Engineer: The target is the putative host cell surface-exposed lipoprotein Ltp-like HTH region domain-containing protein from Actinomycetes, possibly just one domain of it.

Target sequence: MGRPPPGDVHTLLDDIGAEESEADKVPIEWQNALTKADRYANRQHMSQARLYRQLTSDVGEGFTEEAAQYAIENVNADWNANALVKARNYQERQAMSVDRIYRQLTSEHGEGFTPEQAQYAIDNL

Starting nanobody, numbered sequentially rather than by an antibody scheme: EVQLVESGGGLVQPGGSLRLSCAASGRTISTFLFGWFRQAPGQEREFVALILPDGDYSDYSDSAKGRFTISRDNAKNTVYLQMNSLKPEDTGVYFCAAEYMSPTRSKYWGQGTQVTVSS

Backbone model:
Amino acid sequence: MGRPPPGDVHTLLDDIGAEESEADKVPIEWQNALTKADRYANRQHMSQARLYRQLTSDVGEGFTEEAAQYAIENVNADWNANALVKARNYQERQAMSVDRIYRQLTSEHGEGFTPEQAQYAIDNL
Amino acid sequence: EVQLVESGGGLVQPGGSLRLSCAASGRTISTFLFGWFRQAPGQEREFVALILPDGDYSDYSDSAKGRFTISRDNAKNTVYLQMNSLKPEDTGVYFCAAEYMSPTRSKYWGQGTQVTVSS
């Protein structure tokens, strides 16, 4: 079960999936994806792109794409702050130059932050 | 390409321990997410443990928590699963899996190693 309640059942408002509370209609898989997303984003400081891949990975969490998308849309995370944490770790633990840190932050093979998020991190080291 | 070879399986009595190894070749593993999975006869493959590329975070299935430990040694290009307090329910073929978390998402699986917990 990795998707919201079917939309056409919303015409049965008193029985299932009434619009009054969307959280009551969210499949457990989607709820679990959001719980894991919070941990990866706020404890491991992942970028949004890396988080999506972690949630949908068969080697990792194995959530459906729909559940991962719900989690991405609903997680409370500060992507700029995450980029800064990663940047400081690269600078302090691996002695990387600012230029190399920027490339590592934005690389699709690295951290996967947007250029704007990486620039924020560099500006606040 | 990456090849994964599991070893360390065998026959063990309930309460015993085994340490599985997953030796990788072809590429260094420092950027790969790793997981261990197992499959009992007639069952679907199930998740056991995962470890992030930098090794700072691991997670486990409910049945593995407290008894199993995943670890990685990037210098030896190897991932391990230490299994303690083994139960008959742990019997199955254990597979390691790796995923390179680029947008193209290359995945690799080993052929498995048999673990049998029986008196």
């Amino acid at each position: 079960m990795g998707r919201p309640p079917p939309g056409d059942v919303h015409t049965l408002l008193d029985d299932i999936g009434a619009e009054e509370s969307e959280a009551d209609k969210v499949p457990i898989e989607w709820q679990n994806a959001l719980t894991k997303a919070d941990r990866y984003a706020n404890r491991q400081h992942m970028s949004q792109a890396r988080l999506y891949r972690q949630l949908t990975s068969d080697v990792g969490e194995g959530f459906t794409e729909e559940a991962a998308q719900y989690a991405i849309e609903n997680v409370n995370a500060d992507w700029n702050a995450n980029a800064l944490v990663k940047a400081r770790n690269y600078q302090e633990r691996q002695a990387m130059s600012v230029d190399r840190i920027y490339r590592q932050l934005t690389s699709e093979h690295g951290e996967g932050f947007t250029p704007e998020q990486a620039q924020y991190a560099i500006d606040n080291l | 390409e990456v090849q994964l070879v599991e070893s360390g399986g065998g026959l063990v009595q309930p309460g015993g321990s085994l340490r599985l190894s997953c030796a990788a070749s072809g590429r260094t593993i420092s950027t790969f997410l790793f997981g261990w999975f197992r499959q009992a006869p007639g069952q679907e493959r199930e998740f056991v443990a995962l470890i992030l590329p930098d090794g700072d975070y691991s997670d486990y299935s409910d049945s593995a928590k407290g008894r199993f430990t995943i670890s990685r040694d990037n210098a030896k290009n190897t991932v391990y699963l230490q299994m303690n307090s083994l139960k008959p329910e742990d019997t199955g073929v254990y597979f390691c899996a790796a995923e390179y978390m680029s947008p193209t998402r290359s995945k690799y699986w080993g052929q498995g190693t048999q673990v049998t917990v029986s008196s």

Analyst: All structures and binding outcomes here are computed predictions, not experimental measurements.

Engineer: What happens with G35Y/M101L in the binder?

Analyst: This variant is predicted to bind much more weakly. In the parent sequence, Gly35 of CDR1 only grazes the target's Val59. Met101 of CDR3 rests against the target's Arg50, Arg53 and Ser57, and its backbone hydrogen-bonds to Arg53. The variant has no reliable pose, so its contacts are unknown. Tyrosine may crowd the space glycine leaves, or branched leucine may fit less well than flexible methionine, but the two effects cannot be separated.

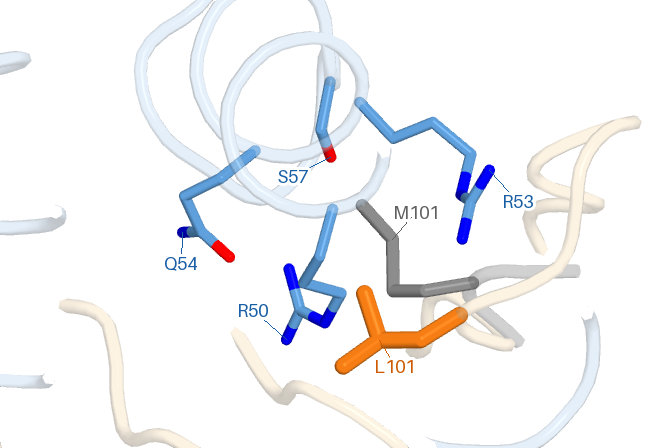
M101L, overlaid on the parent pose near the target's Arg50, Arg53, Gln54 and Ser57, with the old side chain gray, the new one orange and target residues blue. These views use one predicted model apiece and draw its polar contacts as dashes; the discussion ignores those that don't recur across predictions.

Engineer: How about K107E, in CDR3?

Analyst: Predicted binding is far weaker. The binder's Lys107 forms a salt bridge with the target's Asp58. The variant cannot be placed with confidence, but glutamate would presumably turn that attraction into repulsion between two acids.

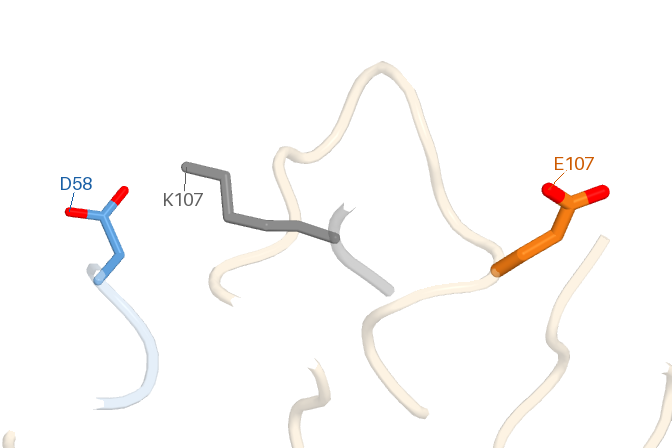
K107E, overlaid on the parent pose beside the target's Asp58.

Engineer: And T104S, in the same loop?

Analyst: It is predicted to bind about as tightly as the parent sequence, and is not adopted. Neither threonine nor serine makes a lasting contact with the target here, which probably explains why removing a methyl group matters so little.

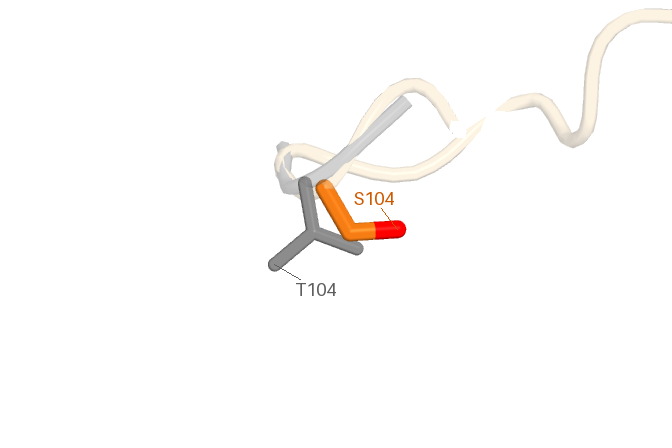
T104S, with no target residue near enough to be drawn.

Engineer: What does F34M/A97V do?

Analyst: The pair is predicted to bind more weakly. The binder's Phe34, in CDR1, just brushes the target's Val59, while Ala97 of CDR3 packs against it. The variant's pose is uncertain. Valine may be too bulky for the alanine site, or losing the phenylalanine ring may unsettle the nanobody's own packing.

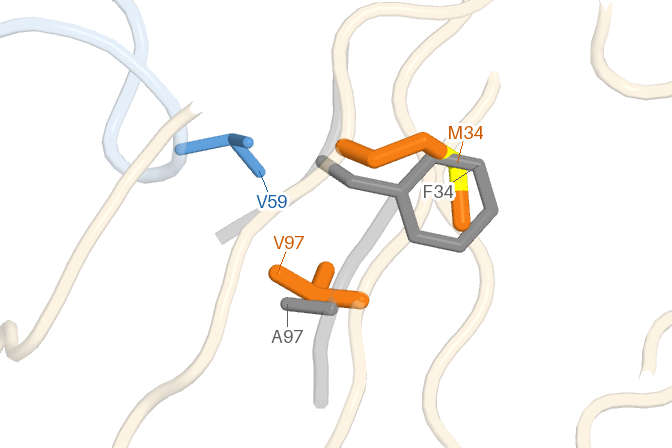
F34M and A97V, shown with the target's Val59.

Engineer: R105K keeps a positive charge in CDR3. How does it fare?

Analyst: It too is predicted to bind more weakly. The binder's Arg105 lies against the target's Arg53 and hydrogen-bonds both to that residue's backbone and to the target's Thr56. No dependable pose emerges with lysine. Arginine's flat guanidinium group can donate hydrogen bonds in several directions, which lysine's shorter, amine-tipped side chain probably cannot reproduce.

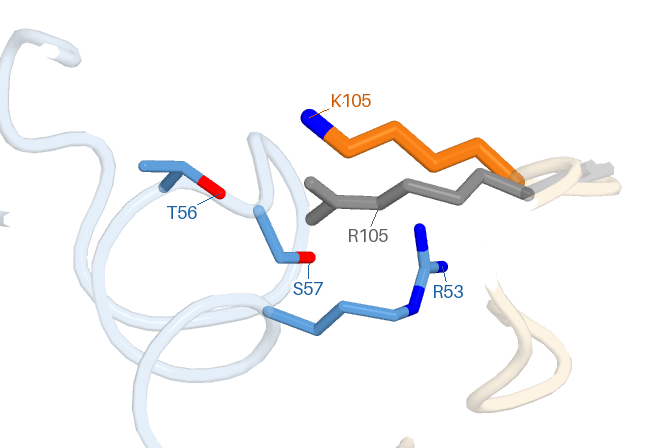
R105K, shown with the target's Arg53, Thr56 and Ser57.

Engineer: What about A98D/S102F, both in CDR3?

Analyst: That variant is expected to bind much more weakly, and its placement is unresolved. In the parent sequence, Ala98 sits at the edge of contact with the target's Val59, and Ser102 rests on the target's His109. Aspartate brings a charge toward a hydrophobic side chain, and phenylalanine puts a large ring where a small residue fits. Either could be responsible.

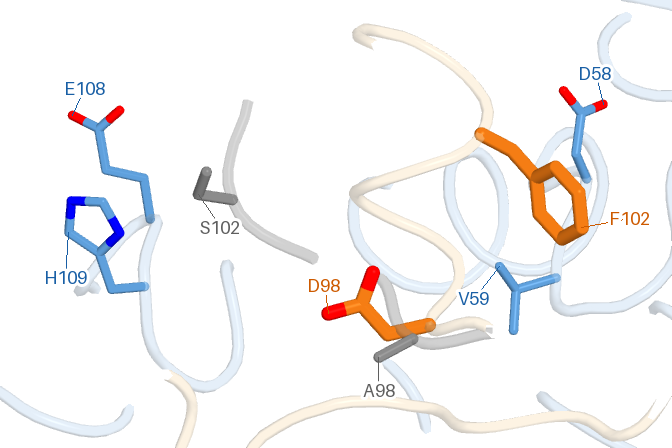
A98D and S102F, overlaid on the parent pose near the target's Asp58, Val59, Glu108 and His109.

Engineer: Moving to CDR1, what comes of L33N?

Analyst: The prediction is far weaker binding. The binder's Leu33 packs against the target's Gln54 and Val59. Asparagine is similar in size but polar, so it is likely a poor partner for the valine, although there is no trustworthy pose to confirm that.

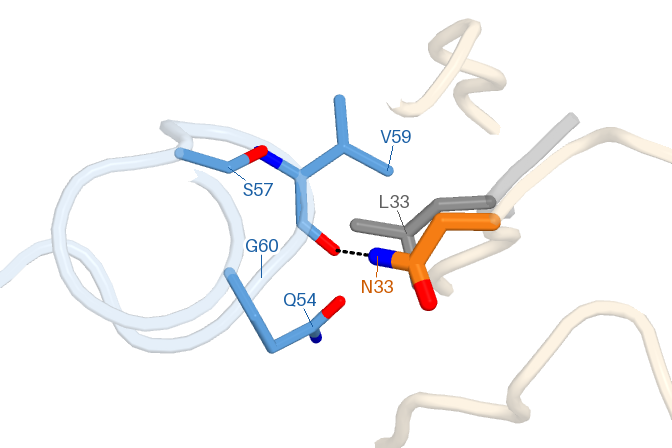
L33N, shown with the target's Gln54, Ser57, Val59 and Gly60.

Engineer: And L50G, in CDR2?

Analyst: This edit is predicted to make the nanobody bind much more weakly. The binder's Leu50 covers the target's Gly60, which has no side chain, so the binder must supply the bulk. The variant's pose is unreliable, but glycine facing glycine plausibly leaves a gap.

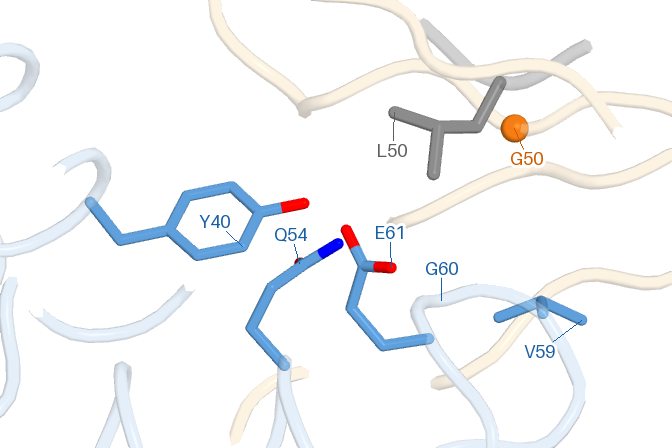
L50G, shown with the target's Tyr40, Gln54, Val59, Gly60 and Glu61.

Engineer: What is the effect of Y100S, in CDR3?

Analyst: Predicted binding is essentially unchanged, so the parent sequence stays. The binder's Tyr100 packs against the target's His109 and hydrogen-bonds to it, whereas serine makes no steady contact. The binder's Leu52 also loses its packing on the target's Tyr40 and Gln44, and the binder's Met101 loses the target's Ser57. The contacts do not explain why these losses cost so little, but the tyrosine appears dispensable.

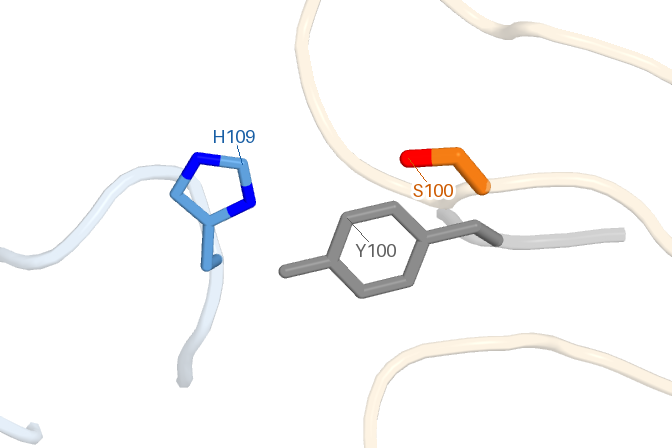
Y100S, shown with the target's His109.

Engineer: What if that position changes along with another, as Y100D/P103S?

Analyst: This variant is predicted to bind more tightly, and it becomes the parent sequence. The binder's Asp100 gives up the tyrosine's contacts with the target's His109 and makes no persistent ones of its own. The binder's Met101 again loses the target's Ser57. At binder position 103, proline only packs against the target's Glu108. Serine keeps that packing and adds hydrogen bonding to Glu108, including a backbone-to-backbone bond.

Engineer: Does the serine deserve the credit, then?

Analyst: It is a plausible source, since serine has a backbone NH and a hydroxyl, both of which proline lacks. But neither edit appears alone, and aspartate could contribute through charge or loop shape.

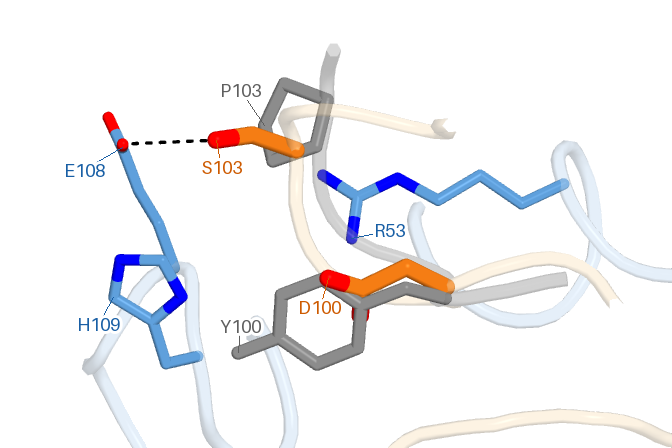
Y100D and P103S, shown with the target's Arg53, Glu108 and His109.

Engineer: On that new parent sequence, how does L50T/Y57Q do?

Analyst: It is predicted to bind far more weakly, with no well-defined pose. In the binder's CDR2, Leu50 covers the target's Gly60, and Tyr57 lies against the target's Tyr40 and Gln44. Both replacements are smaller and more polar, so lost packing is a reasonable inference, though the share of each is unknown.

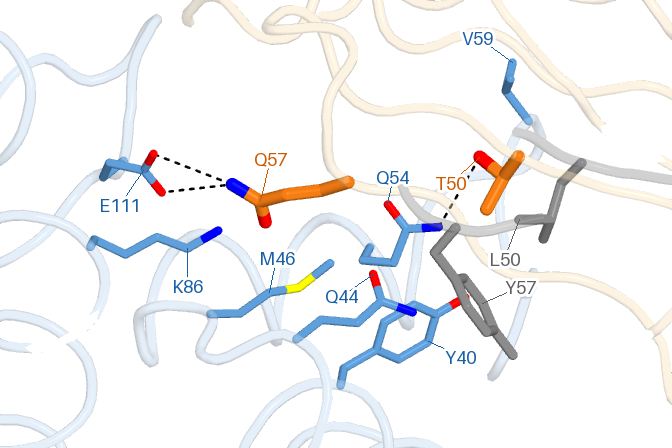
L50T and Y57Q, shown with target residues including Tyr40, Gln44, Met46, Gln54 and Val59.

Engineer: What does R105K do now that CDR3 has changed?

Analyst: Here it is predicted to bind much more weakly. Lysine holds no steady contact with the target, so the arginine's packing on the target's Arg53 and its hydrogen bonds to Arg53 and Thr56 disappear. The binder's Glu99 also stops packing on the target's Ser57, and the binder's Ser103 loses a hydrogen bond to the target's Glu108. This suggests that arginine helps position the surrounding loop, and that charge alone is insufficient in either background.

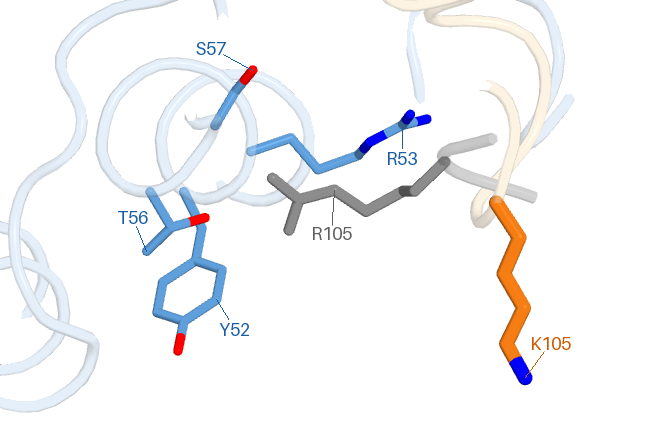
R105K, shown with the target's Tyr52, Arg53, Thr56 and Ser57.

Engineer: How about L33I/G35M, in CDR1?

Analyst: Much weaker binding is predicted, and the pose is in doubt. In the parent sequence, Leu33 packs on the target's Gln54 and Val59, with Gly35 barely reaching that valine. Isoleucine stays hydrophobic but branches closer to the backbone, while methionine adds bulk. Both variants that enlarge Gly35 fare poorly, which hints at limited room, but each carries a second edit.

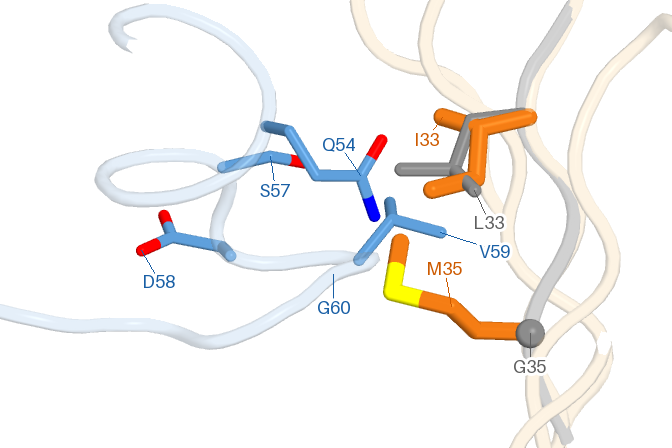
L33I and G35M, overlaid on the parent pose near the target's Gln54, Ser57, Asp58, Val59 and Gly60.

Engineer: And L50P/S102N?

Analyst: These edits together are predicted to bind far more weakly, without a convincing pose. They replace the binder's leucine on the target's Gly60 and its serine on the target's His109. Proline offers less reach and may distort the strand at the start of CDR2, while asparagine may fit less well than serine. Neither is isolated.

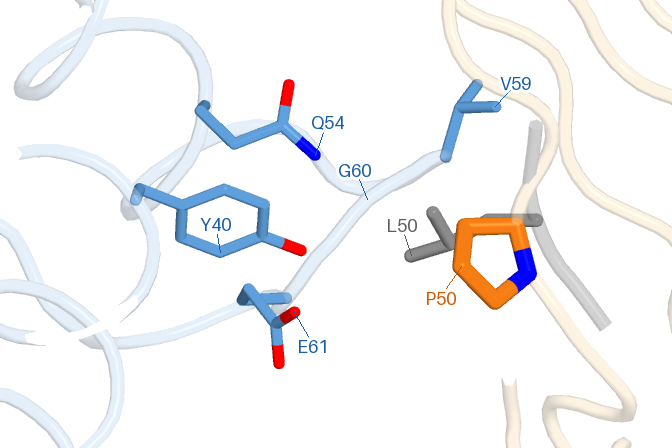
L50P, overlaid on the parent pose near the target's Tyr40, Gln54, Val59, Gly60 and Glu61.

Engineer: What happens with L33E/Y57W?

Analyst: The variant is expected to bind much more weakly, and where it would sit is unclear. Glutamate puts a charge where the binder's Leu33 meets the target's Gln54 and Val59. Tryptophan enlarges the ring that the binder's Tyr57 lays against the target's Tyr40 and Gln44. Either may hurt, although every variant replacing Leu33 loses ground, consistent with a need for both its shape and its hydrophobicity.

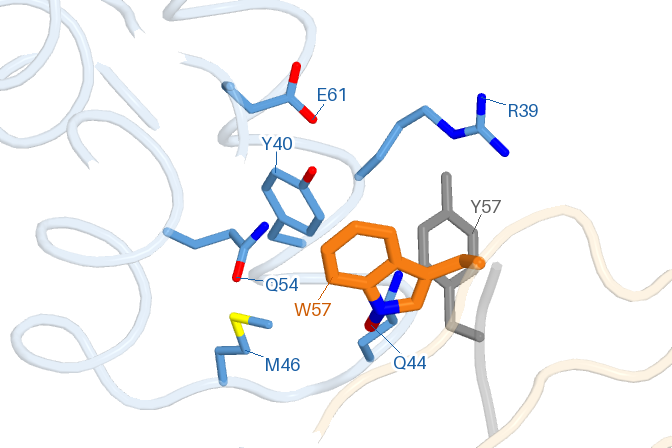
Y57W, shown with the target's Arg39, Tyr40, Gln44, Met46, Gln54 and Glu61.

Engineer: What about L50F?

Analyst: It is predicted to bind more tightly, and it is carried forward. The binder's Phe50 keeps leucine's packing on the target's Gly60 and extends it to Glu61. The binder's Tyr57 gains a hydrogen bond to the target's Lys36 and packing against its Arg39. Meanwhile, the binder's Leu33 loses the target's Gln54, and its Glu99 stops packing on the target's Ser57. A broad, flat ring probably covers this target loop better, which fits the poor showing of the variants with glycine, threonine or proline here.

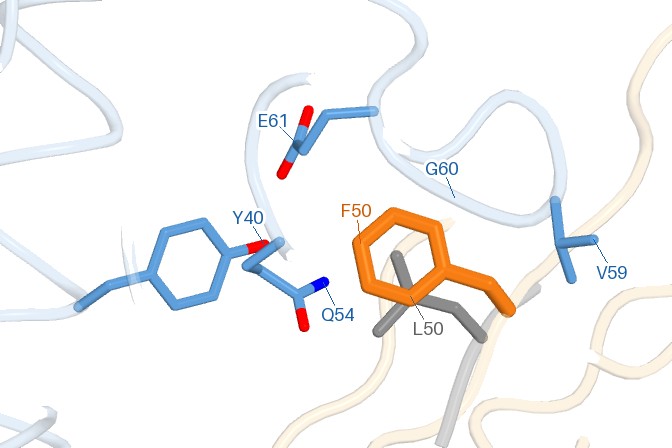
L50F, shown with the target's Tyr40, Gln54, Val59, Gly60 and Glu61.

Engineer: Which design is best overall?

Analyst: The one carrying L50F/Y100D/P103S. It is predicted to bind much more tightly than the starting nanobody, with a confidently modelled interface.

Its sequence: EVQLVESGGGLVQPGGSLRLSCAASGRTISTFLFGWFRQAPGQEREFVAFILPDGDYSDYSDSAKGRFTISRDNAKNTVYLQMNSLKPEDTGVYFCAAEDMSSTRSKYWGQGTQVTVSS

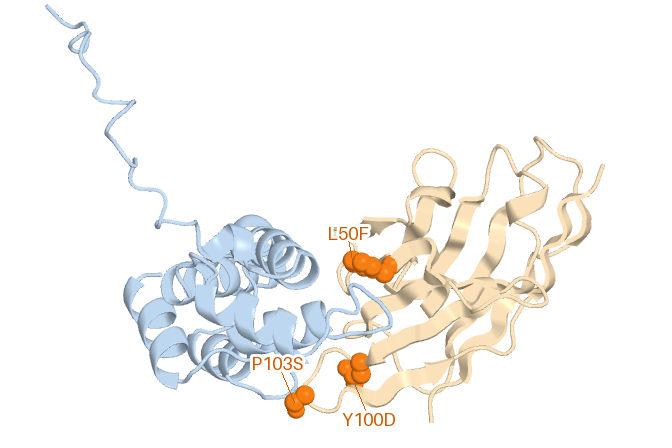
The whole final complex, with the target pale blue, the binder pale orange and side chains that differ from the start as orange spheres.

Engineer: So what does this target want from a binder?

Analyst: The predictions favor hydrophobic cover for the target's loop around Val59. The binder's Leu33, Ala97 and framework Phe37 pack on that valine, while Phe50 covers the target's Gly60 and Glu61. Nearby, the binder's Leu52 and Tyr57 meet the target's Tyr40, and both Tyr57 and Asp59 of the binder engage the target's Lys36.

In CDR3, they favor Arg105 for hydrogen bonds to the target's Arg53 and Thr56, and a positive Lys107 opposite the target's Asp58. The best design also has flexible Met101 against the target's Arg50 and Arg53, Glu99 hydrogen-bonded to the target's Ser57, and small serines at 102 and 103 against the target's His109 and Glu108. Ser103 is supported only together with Asp100. Binder positions 100 and 104 appear tolerant of the edits tried.

The predictions argue against a polar residue at binder position 33, a small one at 50, lysine at 105 and an acid at 107. Extra bulk at 35, 97 or 102, a charge at 98 and replacing the binder's Tyr57 also look unfavorable, though that evidence comes only from paired edits.